# Interface mutations in a nanobody designed against a Herelleviridae DPS protein

The target was the DPS protein from Herelleviridae sp.

Target sequence: MHVHTGLSTEEEDKSAKLLNSLLADHFTLLLKTWQFHWNVVGDSFGSYHEAMLKLYEAEIERVDDVAERIRALGKRPLGSMDAMLTSTTILEFSMGEKVPEALKMWEIIRDDWDHVIQRIREIHGQIPEKDLATLNFLEDMIEAMEKEAWMNRSYTATSSQV

Starting nanobody, numbered sequentially along the chain: QVQLQESGGGLVQAGGSLRLSCAASGRPLDGFLVGWFRKAPGKEREFVAAIRVYGRKTYYADSVKGRFAFSRDNAKNTVYLQMNSLKPEDTAVYYCVATRYLSDDLSDPSLWPYWGQGTQVTVSS

Predicted starting complex, target first:
Amino acid sequence: MHVHTGLSTEEEDKSAKLLNSLLADHFTLLLKTWQFHWNVVGDSFGSYHEAMLKLYEAEIERVDDVAERIRALGKRPLGSMDAMLTSTTILEFSMGEKVPEALKMWEIIRDDWDHVIQRIREIHGQIPEKDLATLNFLEDMIEAMEKEAWMNRSYTATSSQV
Amino acid sequence: QVQLQESGGGLVQAGGSLRLSCAASGRPLDGFLVGWFRKAPGKEREFVAAIRVYGRKTYYADSVKGRFAFSRDNAKNTVYLQMNSLKPEDTAVYYCVATRYLSDDLSDPSLWPYWGQGTQVTVSS
């Protein structure tokens, strides 16, 4: 469907395609972060469990926000597990016989947040100039996620020199 | 589905270098962890190295650390493993491998559903 808000159909399609790839990344990150929330153990369980809850709740909101931005462009978001897995650039995590150490979970979260922030920058550089709302949406997301990335890195630090 | 094709194997004298290539078709490697296993006669398959293609984080077995290094050409959907200071113990068939999963144990062959056909590396003394 074409909407009549000042973008061409080609501009709408380009933004929506890029946003759908980001949607798949956020959906995958949601599952990984939620999985770690389910499984984290150790001396700092209470703080880690709560911190991971806040992260996956933020990912639920980001999945919804990206999907709704695609709808606002008059396009359809991805809507199946297969479509998400085909499009994502995020590695899933295969839980083995043992739950990994909490530090390992935080290192994966740190690396994945850095990954998605880089993806958002790459996508931003490809969004049509006239799609001001999508550019602003992505800029706000980078700001929020960079703050989270700093907090996530702090769980991996062994000294104040990080 | 991804299909992996290795190249760059061969015969080299100890202390020499080779560069292995792994080209992928079917899907972009951006969503994959890509690596190498090797199989020497009479030994089990052994993890050598892997790279998280997006973001370029690398993993090396202790036996090759400092001697082997990854690089990537995104335009060609290809990863490269530079193997320097080769030893007779490095003689093996080298298999390119790929997975969409990260795990605590990259040395487990079952983590890796996609395998190339293998390329022979022979290091003479």
């Amino acid at each position: 469907m074409h909407v009549h808000t000042g973008l061409s159909t080609e501009e709408e399609d380009k933004s929506a395609k890029l946003l759908n790839s980001l949607l798949a990344d956020h959906f995958t990150l949601l599952l990984k972060t939620w999985q770690f929330h389910w499984n984290v153990v150790g001396d700092s369980f209470g703080s880690y469990h709560e911190a991971m809850l806040k992260l996956y709740e933020a990912e639920i909101e980001r999945v919804d926000d990206v999907a709704e931005r695609i709808r606002a462009l008059g396009k359809r978001p991805l809507g199946s597990m297969d479509a998400m897995l085909t499009s994502t650039t995020i590695l899933e995590f295969s839980m083995g016989e043992k739950v990994p150490e909490a530090l390992k979970m935080w290192e994966i979260i740190r690396d994945d947040w850095d990954h998605v922030i880089q993806r958002i920058r790459e996508i931003h550089g490809q969004i049509p100039e006239k799609d001001l709302a999508t550019l602003n949406f992505l800029e706000d997301m980078i700001e929020a996620m960079e703050k989270e990335a700093w907090m996530n890195r702090s769980y991996t630090a062994t000294s104040s020199q990080v | 589905q991804v299909q992996l094709q290795e190249s760059g194997g061969g015969l080299v004298q100890a202390g020499g270098s080779l560069r292995l290539s792994c080209a992928a078709s079917g899907r972009p490697l951006d969503g994959f962890l890509v690596g190498w296993f090797r199989k020497a006669p009479g030994k089990e398959r052994e993890f050598v190295a892997a790279i998280r293609v997006y973001g370029r984080k690398t993993y090396y077995a202790d036996s090759v650390k400092g001697r082997f290094a990854f690089s990537r050409d995104n335009a060609k959907n290809t990863v490269y493993l530079q193997m320097n200071s080769l030893k007779p113990e490095d003689t093996a068939v080298y298999y390119c491998v790929a997975t969409r999963y990260l795990s605590d144990d990259l040395s487990d062959p079952s983590l890796w559903p996609y395998w190339g056909q293998g390329t022979q590396v022979t290091v003479s003394s």

All structures and outcomes described here were predicted by computation, and none was measured experimentally.

## CDR3 and CDR2

In step 1, the Y101→S variant looked, in prediction, like neither a better nor a worse binder than the starting design, which remained the running best. In CDR3, Y101 had rested against target E92 and S94. Serine kept the E92 contact and hydrogen-bonded to S94, suggesting that a small hydroxyl side chain could stand in for the ring.

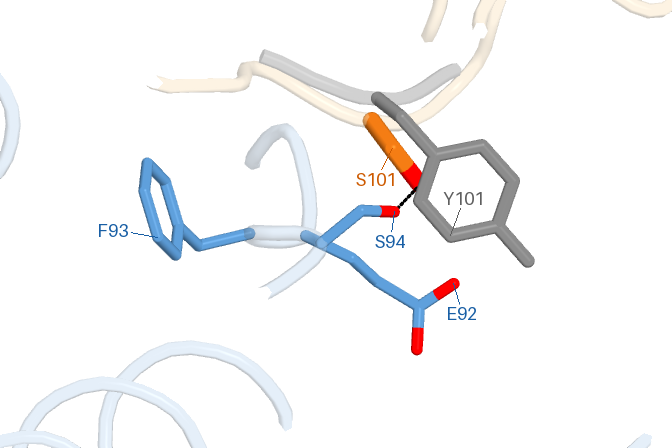
Binder Y101→S is shown with the old side chain in gray, the new one in orange, and target E92, F93 and S94 in blue. The close-ups each come from a single predicted structure, whose polar contacts are dashed; the discussion ignores those that don't recur across predictions.

After R52→E + Y101→S + D104→L in step 2, the modelled interface was plausibly more stable, and this variant became the running best. CDR2 position 52 stayed against target L91, losing both a salt bridge to target D112 and a like-charge approach to target K32. Binder S101 again bonded to target S94, while binder L104 added target K104 to that position's contact with target P100. Binder K57 also no longer lay near target R110. Reduced repulsion and broader nonpolar contact may have helped, but neither was isolated.

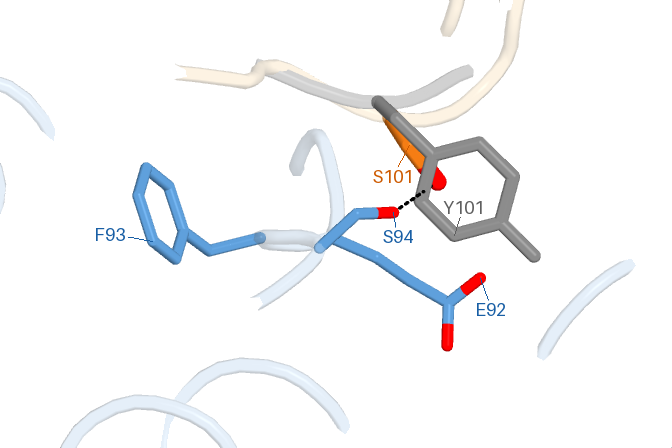
Binder Y101→S, one of the step 2 mutations, is shown with target E92, F93 and S94.

Given R100→Q in step 3, the variant was expected to fall short of the running best in binding the target. The CDR3 arginine had hydrogen-bonded to the backbone of target L85 and T88, and its main chain had paired with that of target E92. The variant could not be placed reliably on the target, so the glutamine's contacts were unknown.

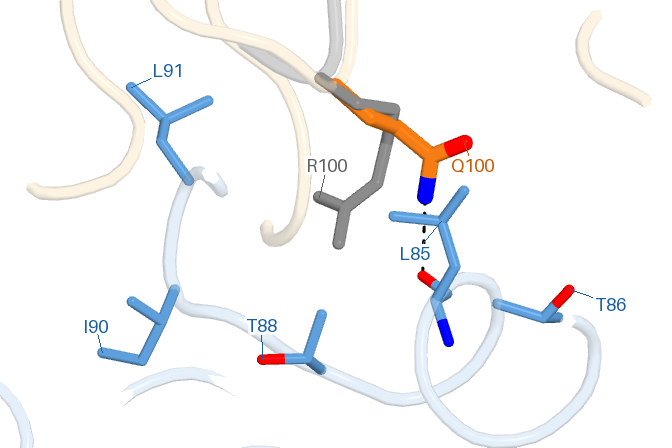
Binder R100→Q is shown with target L85, T86, T88, I90 and L91.

The T99→S variant of step 4 looked like neither a better nor a worse predicted binder than the running best, and was not kept. Either CDR3 residue only grazed target L91, so threonine's methyl group seemed to contribute little. Elsewhere, binder Y54 gained contact with target Q118.

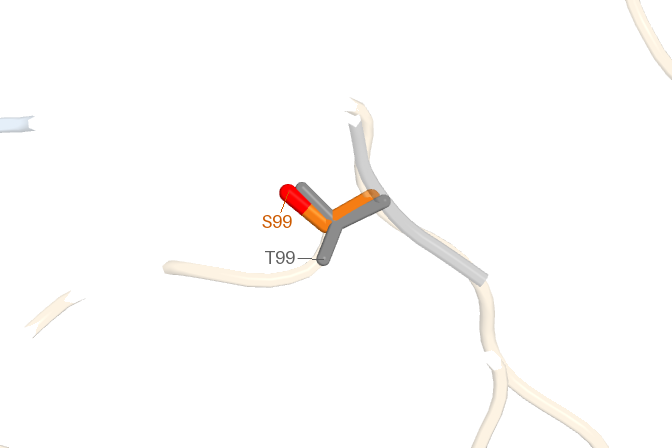
Binder T99→S is shown, with no target residue close enough to draw.

After G55→N in step 5, the modelled interface was plausibly far more stable, and the mutation was carried forward. Neither residue at this CDR2 position touched the target consistently, so the contacts did not explain the gain. Replacing a flexible glycine might have steadied the loop bearing binder Y54, although this remained conjecture.

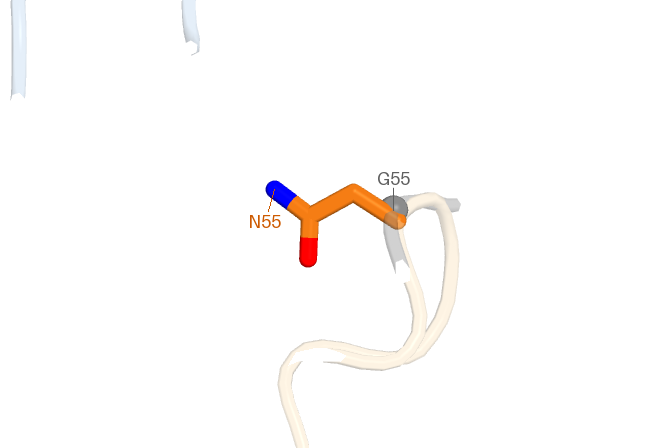
Binder G55→N is shown, with no target residue near enough to include.

## CDR1 and CDR3

Given R27→W in step 6, the variant was expected to equal the running best in binding, and was set aside. In CDR1, R27 had lain against target T86 and hydrogen-bonded to the backbone of target L85 and T86. Tryptophan kept only the packing. Binder R100 meanwhile settled against target L85, which may have offset the lost bonds.

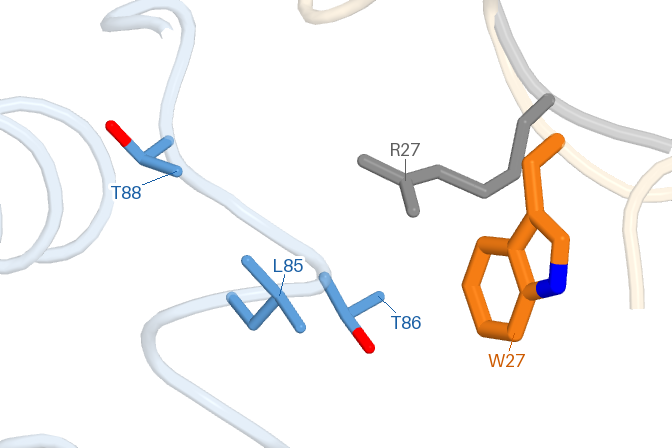
Binder R27→W is shown with target L85, T86 and T88.

In step 7, the R100→S variant looked about level with the running best in predicted binding, and arginine was retained. Serine lost the hydrogen bond that R100 now made to the backbone of target I90, but preserved the main-chain pairing with target E92. Such pairing needs no long side chain, which may explain the tolerance in this background.

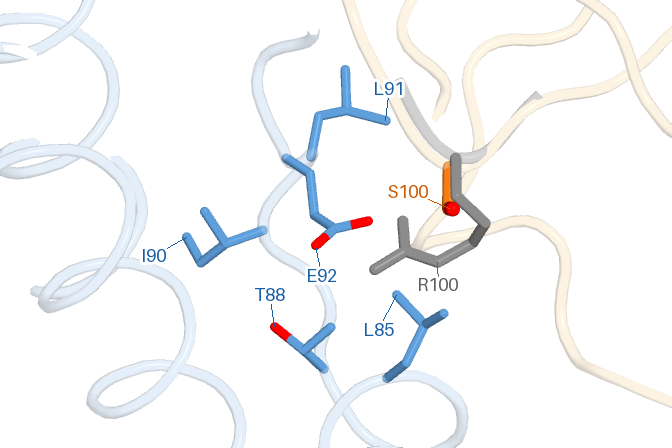
Binder R100→S is shown with target L85, T88, I90, L91 and E92.

The computed interface after G31→I in step 8 was plausibly less stable than that of the running best. The CDR1 glycine had only brushed target T88, T89 and L91. Isoleucine made firmer contact with T89, but binder Y54 lost its packing against target E122. A bulky, branched residue beside this target loop may have shifted the nanobody at the expense of CDR2.

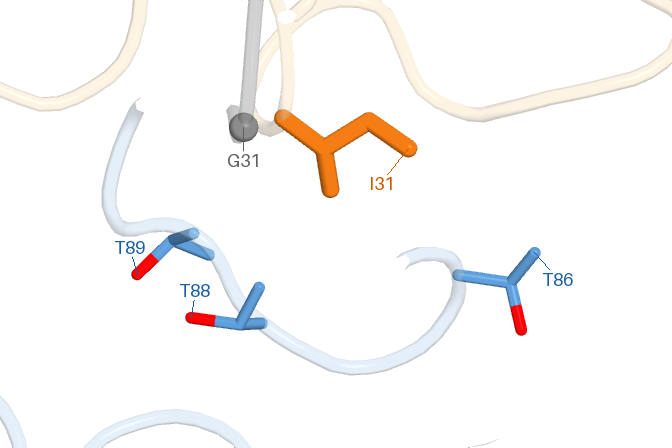
Binder G31→I is shown with target T86, T88 and T89.

Given R27→I in step 9, the variant was expected to bind about as well as the running best, and was not adopted. Isoleucine gave up the arginine's interactions with target L85 and T86 and formed no lasting ones of its own. As with tryptophan, binder R100 gained contact with target L85, again a possible compensation.

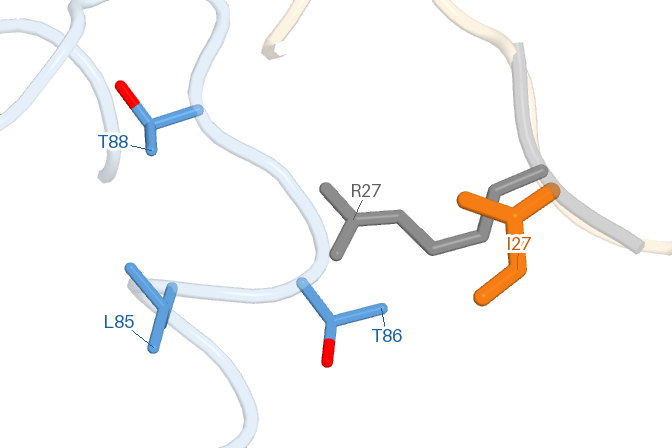
Binder R27→I is shown with target L85, T86 and T88.

The P113→A variant of step 10 looked, in prediction, like neither a stronger nor a weaker binder, leaving the running best unchanged. Neither residue at this CDR3 position engaged the target steadily, and the backbone restraint imposed by proline appeared dispensable.

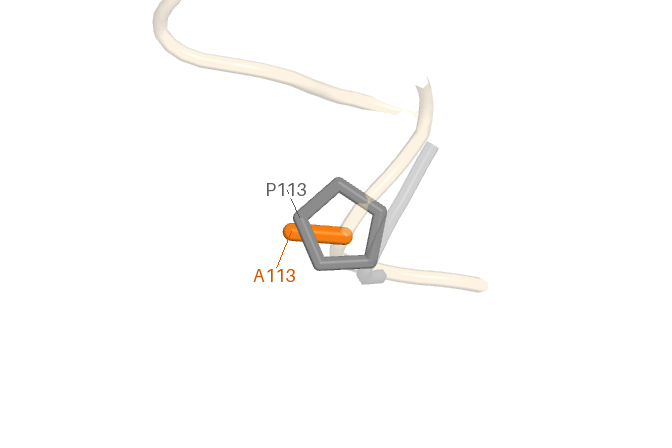
Binder P113→A is shown, with no target residue close enough to appear.

After L102→Y in step 11, the modelled interface was plausibly less stable. The CDR3 leucine had sat against target F93 while its main chain paired with target E92 and S94. Tyrosine kept these interactions, reached target K104 and I108, and hydrogen-bonded to K104. However, binder R27 lost its hydrogen bond and packing with target T86, suggesting that the larger ring was accommodated at a cost to CDR1.

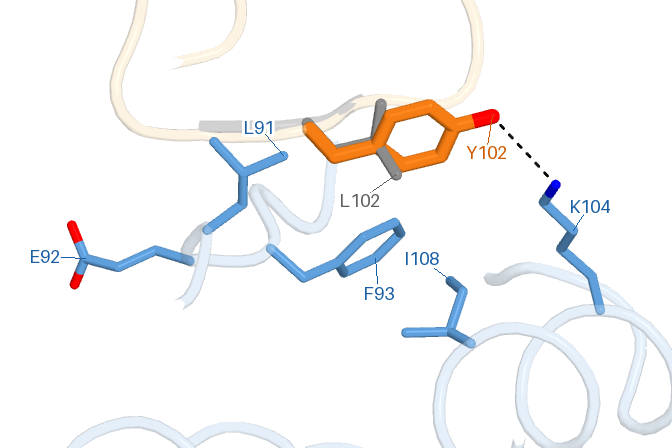
Binder L102→Y is shown with target L91, E92, F93, K104 and I108.

## The helical face of the target and the adjoining loop

Given Y54→G in step 12, the variant was expected to fall far short of the running best in binding. The CDR2 tyrosine had lain across the helical target residues H115, R119 and E122 and hydrogen-bonded to E122, whereas glycine scarcely reached H115. Binder K57 also came near the like-charged target R110, and binder L104 gained contact with target K98. The loss of a ring broad enough to span successive helical turns probably dominated.

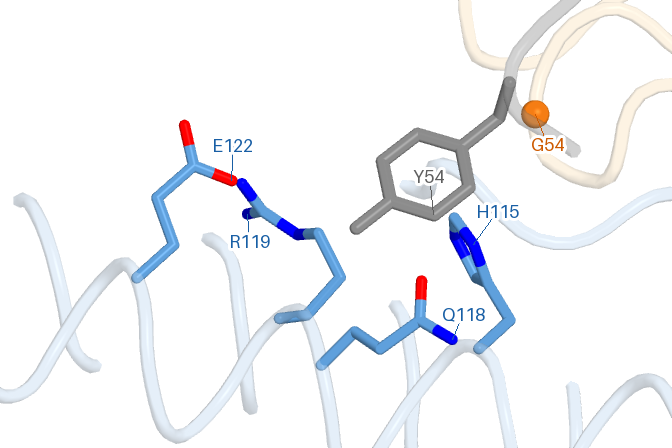
Binder Y54→G is shown with target H115, Q118, R119 and E122.

In step 13, the E52→D + N55→G + S101→Y variant looked like a far worse predicted binder than the running best. Binder E52 had contacted target L91 and binder S101 had bonded to target S94, while binder N55 had no regular partner. No dependable binding arrangement emerged for the variant. Undoing the favorable mutation of step 5 was a plausible cause, but could not be separated from the shorter acid or the restored tyrosine.

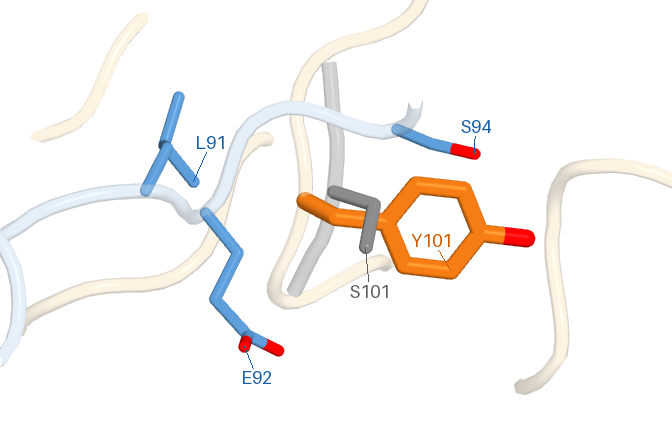
Binder S101→Y, one of the step 13 mutations, is shown with target L91, E92 and S94.

The computed interface after K57→D in step 14 was plausibly less stable. The CDR2 lysine had formed a salt bridge with target D111, despite lying near the positive target K104. Aspartate instead placed a negative charge beside D111, probably turning attraction into repulsion. Binder R27 also lost its hold on target T86.

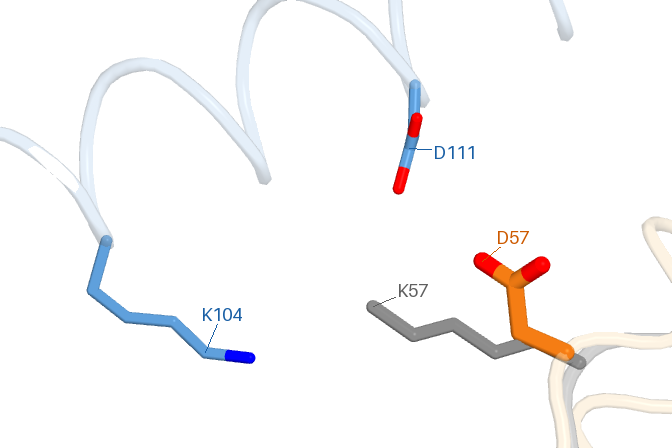
Binder K57→D is shown with target K104 and D111.

Given Y54→L + T99→K + S103→K in step 15, the variant was expected to bind far less well than the running best. Binder Y54 had engaged target H115, R119 and E122. In CDR3, T99 had only skimmed target L91, and S103 target F93 and S94. The variant's position on the target was too uncertain to assign contacts. Losing the ring and its hydroxyl, adding long cationic side chains, or both could have been responsible.

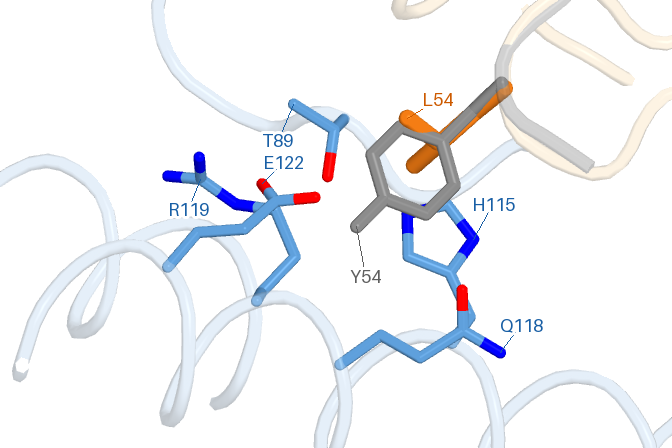
Binder Y54→L is shown with target T89, H115, Q118, R119 and E122, with the variant laid onto the earlier design's pose.

## The region around target L85 and T86

In step 16, the R100→Q variant looked like a better predicted binder than the running best, and replaced it. Glutamine exchanged arginine's hydrogen bond to the backbone of target I90 for one to the backbone of target L85, nestled against L85, and kept the main-chain pairing with target E92. Its shorter, neutral amide seemed to suit this site. The same mutation had been unfavorable in step 3, in a design that differed only in having glycine at position 55, so its predicted benefit depended on binder N55.

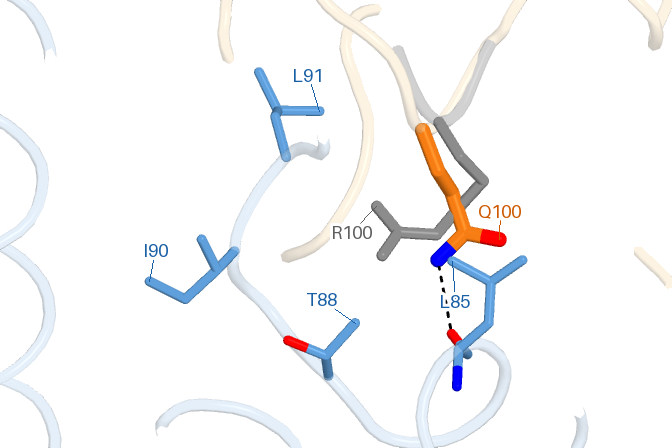
Binder R100→Q is shown with target L85, T88, I90 and L91.

After R27→M in step 17, the modelled interface was plausibly less stable. Methionine stayed against target T86 but, lacking a side-chain donor, lost the hydrogen bonds to the backbone of target L85 and T86. Tryptophan and isoleucine had lost these without penalty, but alongside binder R100, which then gained contact with L85. With binder Q100 already touching L85, that compensation may have been unavailable.

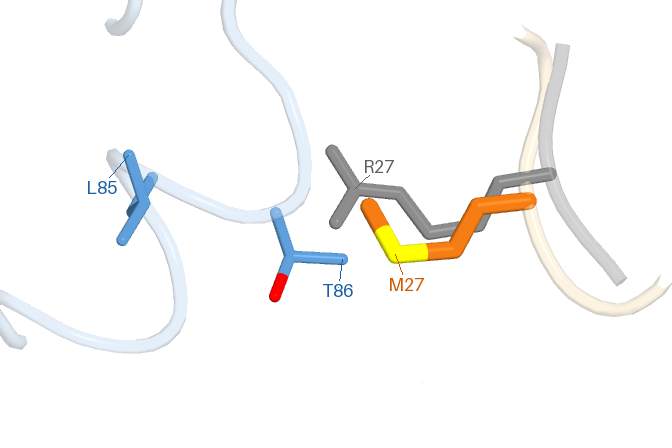
Binder R27→M is shown with target L85 and T86.

Given R27→T + F32→I + S103→N in step 18, the variant was expected to fall far short of the running best in binding. Of the arginine's contacts, T27 kept only a hydrogen bond to the backbone of target T86. CDR1 position 32 still grazed target L91, and binder N103 brushed target S94 and G96 rather than F93 and S94. Binder P28 gained contact with target S87 and T89, and binder D30 with target H115, while binder Y54 lost target Q118, R119 and its hydrogen bond to E122. Together, the mutations may have rearranged CDR1 and unseated Y54.

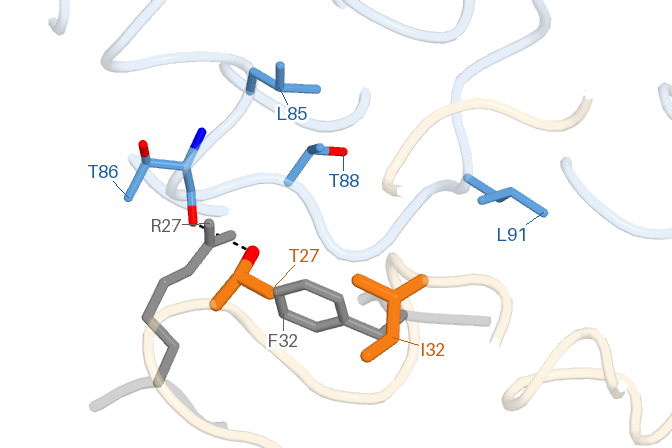
Binder R27→T + F32→I is shown with target L85, T86, T88 and L91.

## The interface as a whole

The best design overall came from step 16. It carried R52→E + G55→N + R100→Q + Y101→S + D104→L and was predicted to bind far better than the starting nanobody, with a confidently modelled interface.

Final sequence: QVQLQESGGGLVQAGGSLRLSCAASGRPLDGFLVGWFRKAPGKEREFVAAIEVYNRKTYYADSVKGRFAFSRDNAKNTVYLQMNSLKPEDTAVYYCVATQSLSLDLSDPSLWPYWGQGTQVTVSS

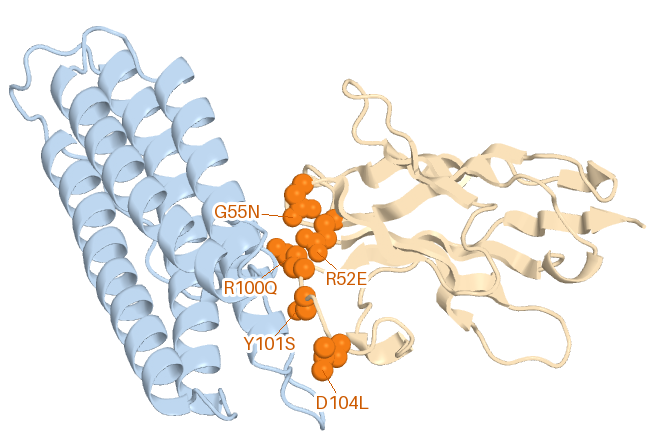
The whole final complex is shown with the target in pale blue, the binder in pale orange, and side chains that differ from the start as orange spheres.

Against the target's helical face, the predictions favored tyrosine at binder position 54, covering target H115, Q118, R119 and E122, and lysine at 57, opposite target D111. They strongly favored asparagine over glycine at binder position 55, despite its lack of steady contact.

Along the target loop, they favored a CDR3 main chain paired with target E92 and S94, with binder L102 against target F93 and, given N55, binder Q100 against target L85. With Q100 present, arginine was preferred at binder position 27, bonding to the backbone of target L85 and T86. Binder E52, which joined binder L33 against target L91, and binder L104, against target K98, P100 and K104, were supported only as a group with binder S101.

The predictions disfavored removing the ring at binder position 54, an acid at 57, and the added bulk of isoleucine at 31 or tyrosine at 102. Several unfavorable variants gained local contacts while losing those of binder Y54 or R27, so the favored designs kept both the target's helical face and its L85–T86 segment engaged.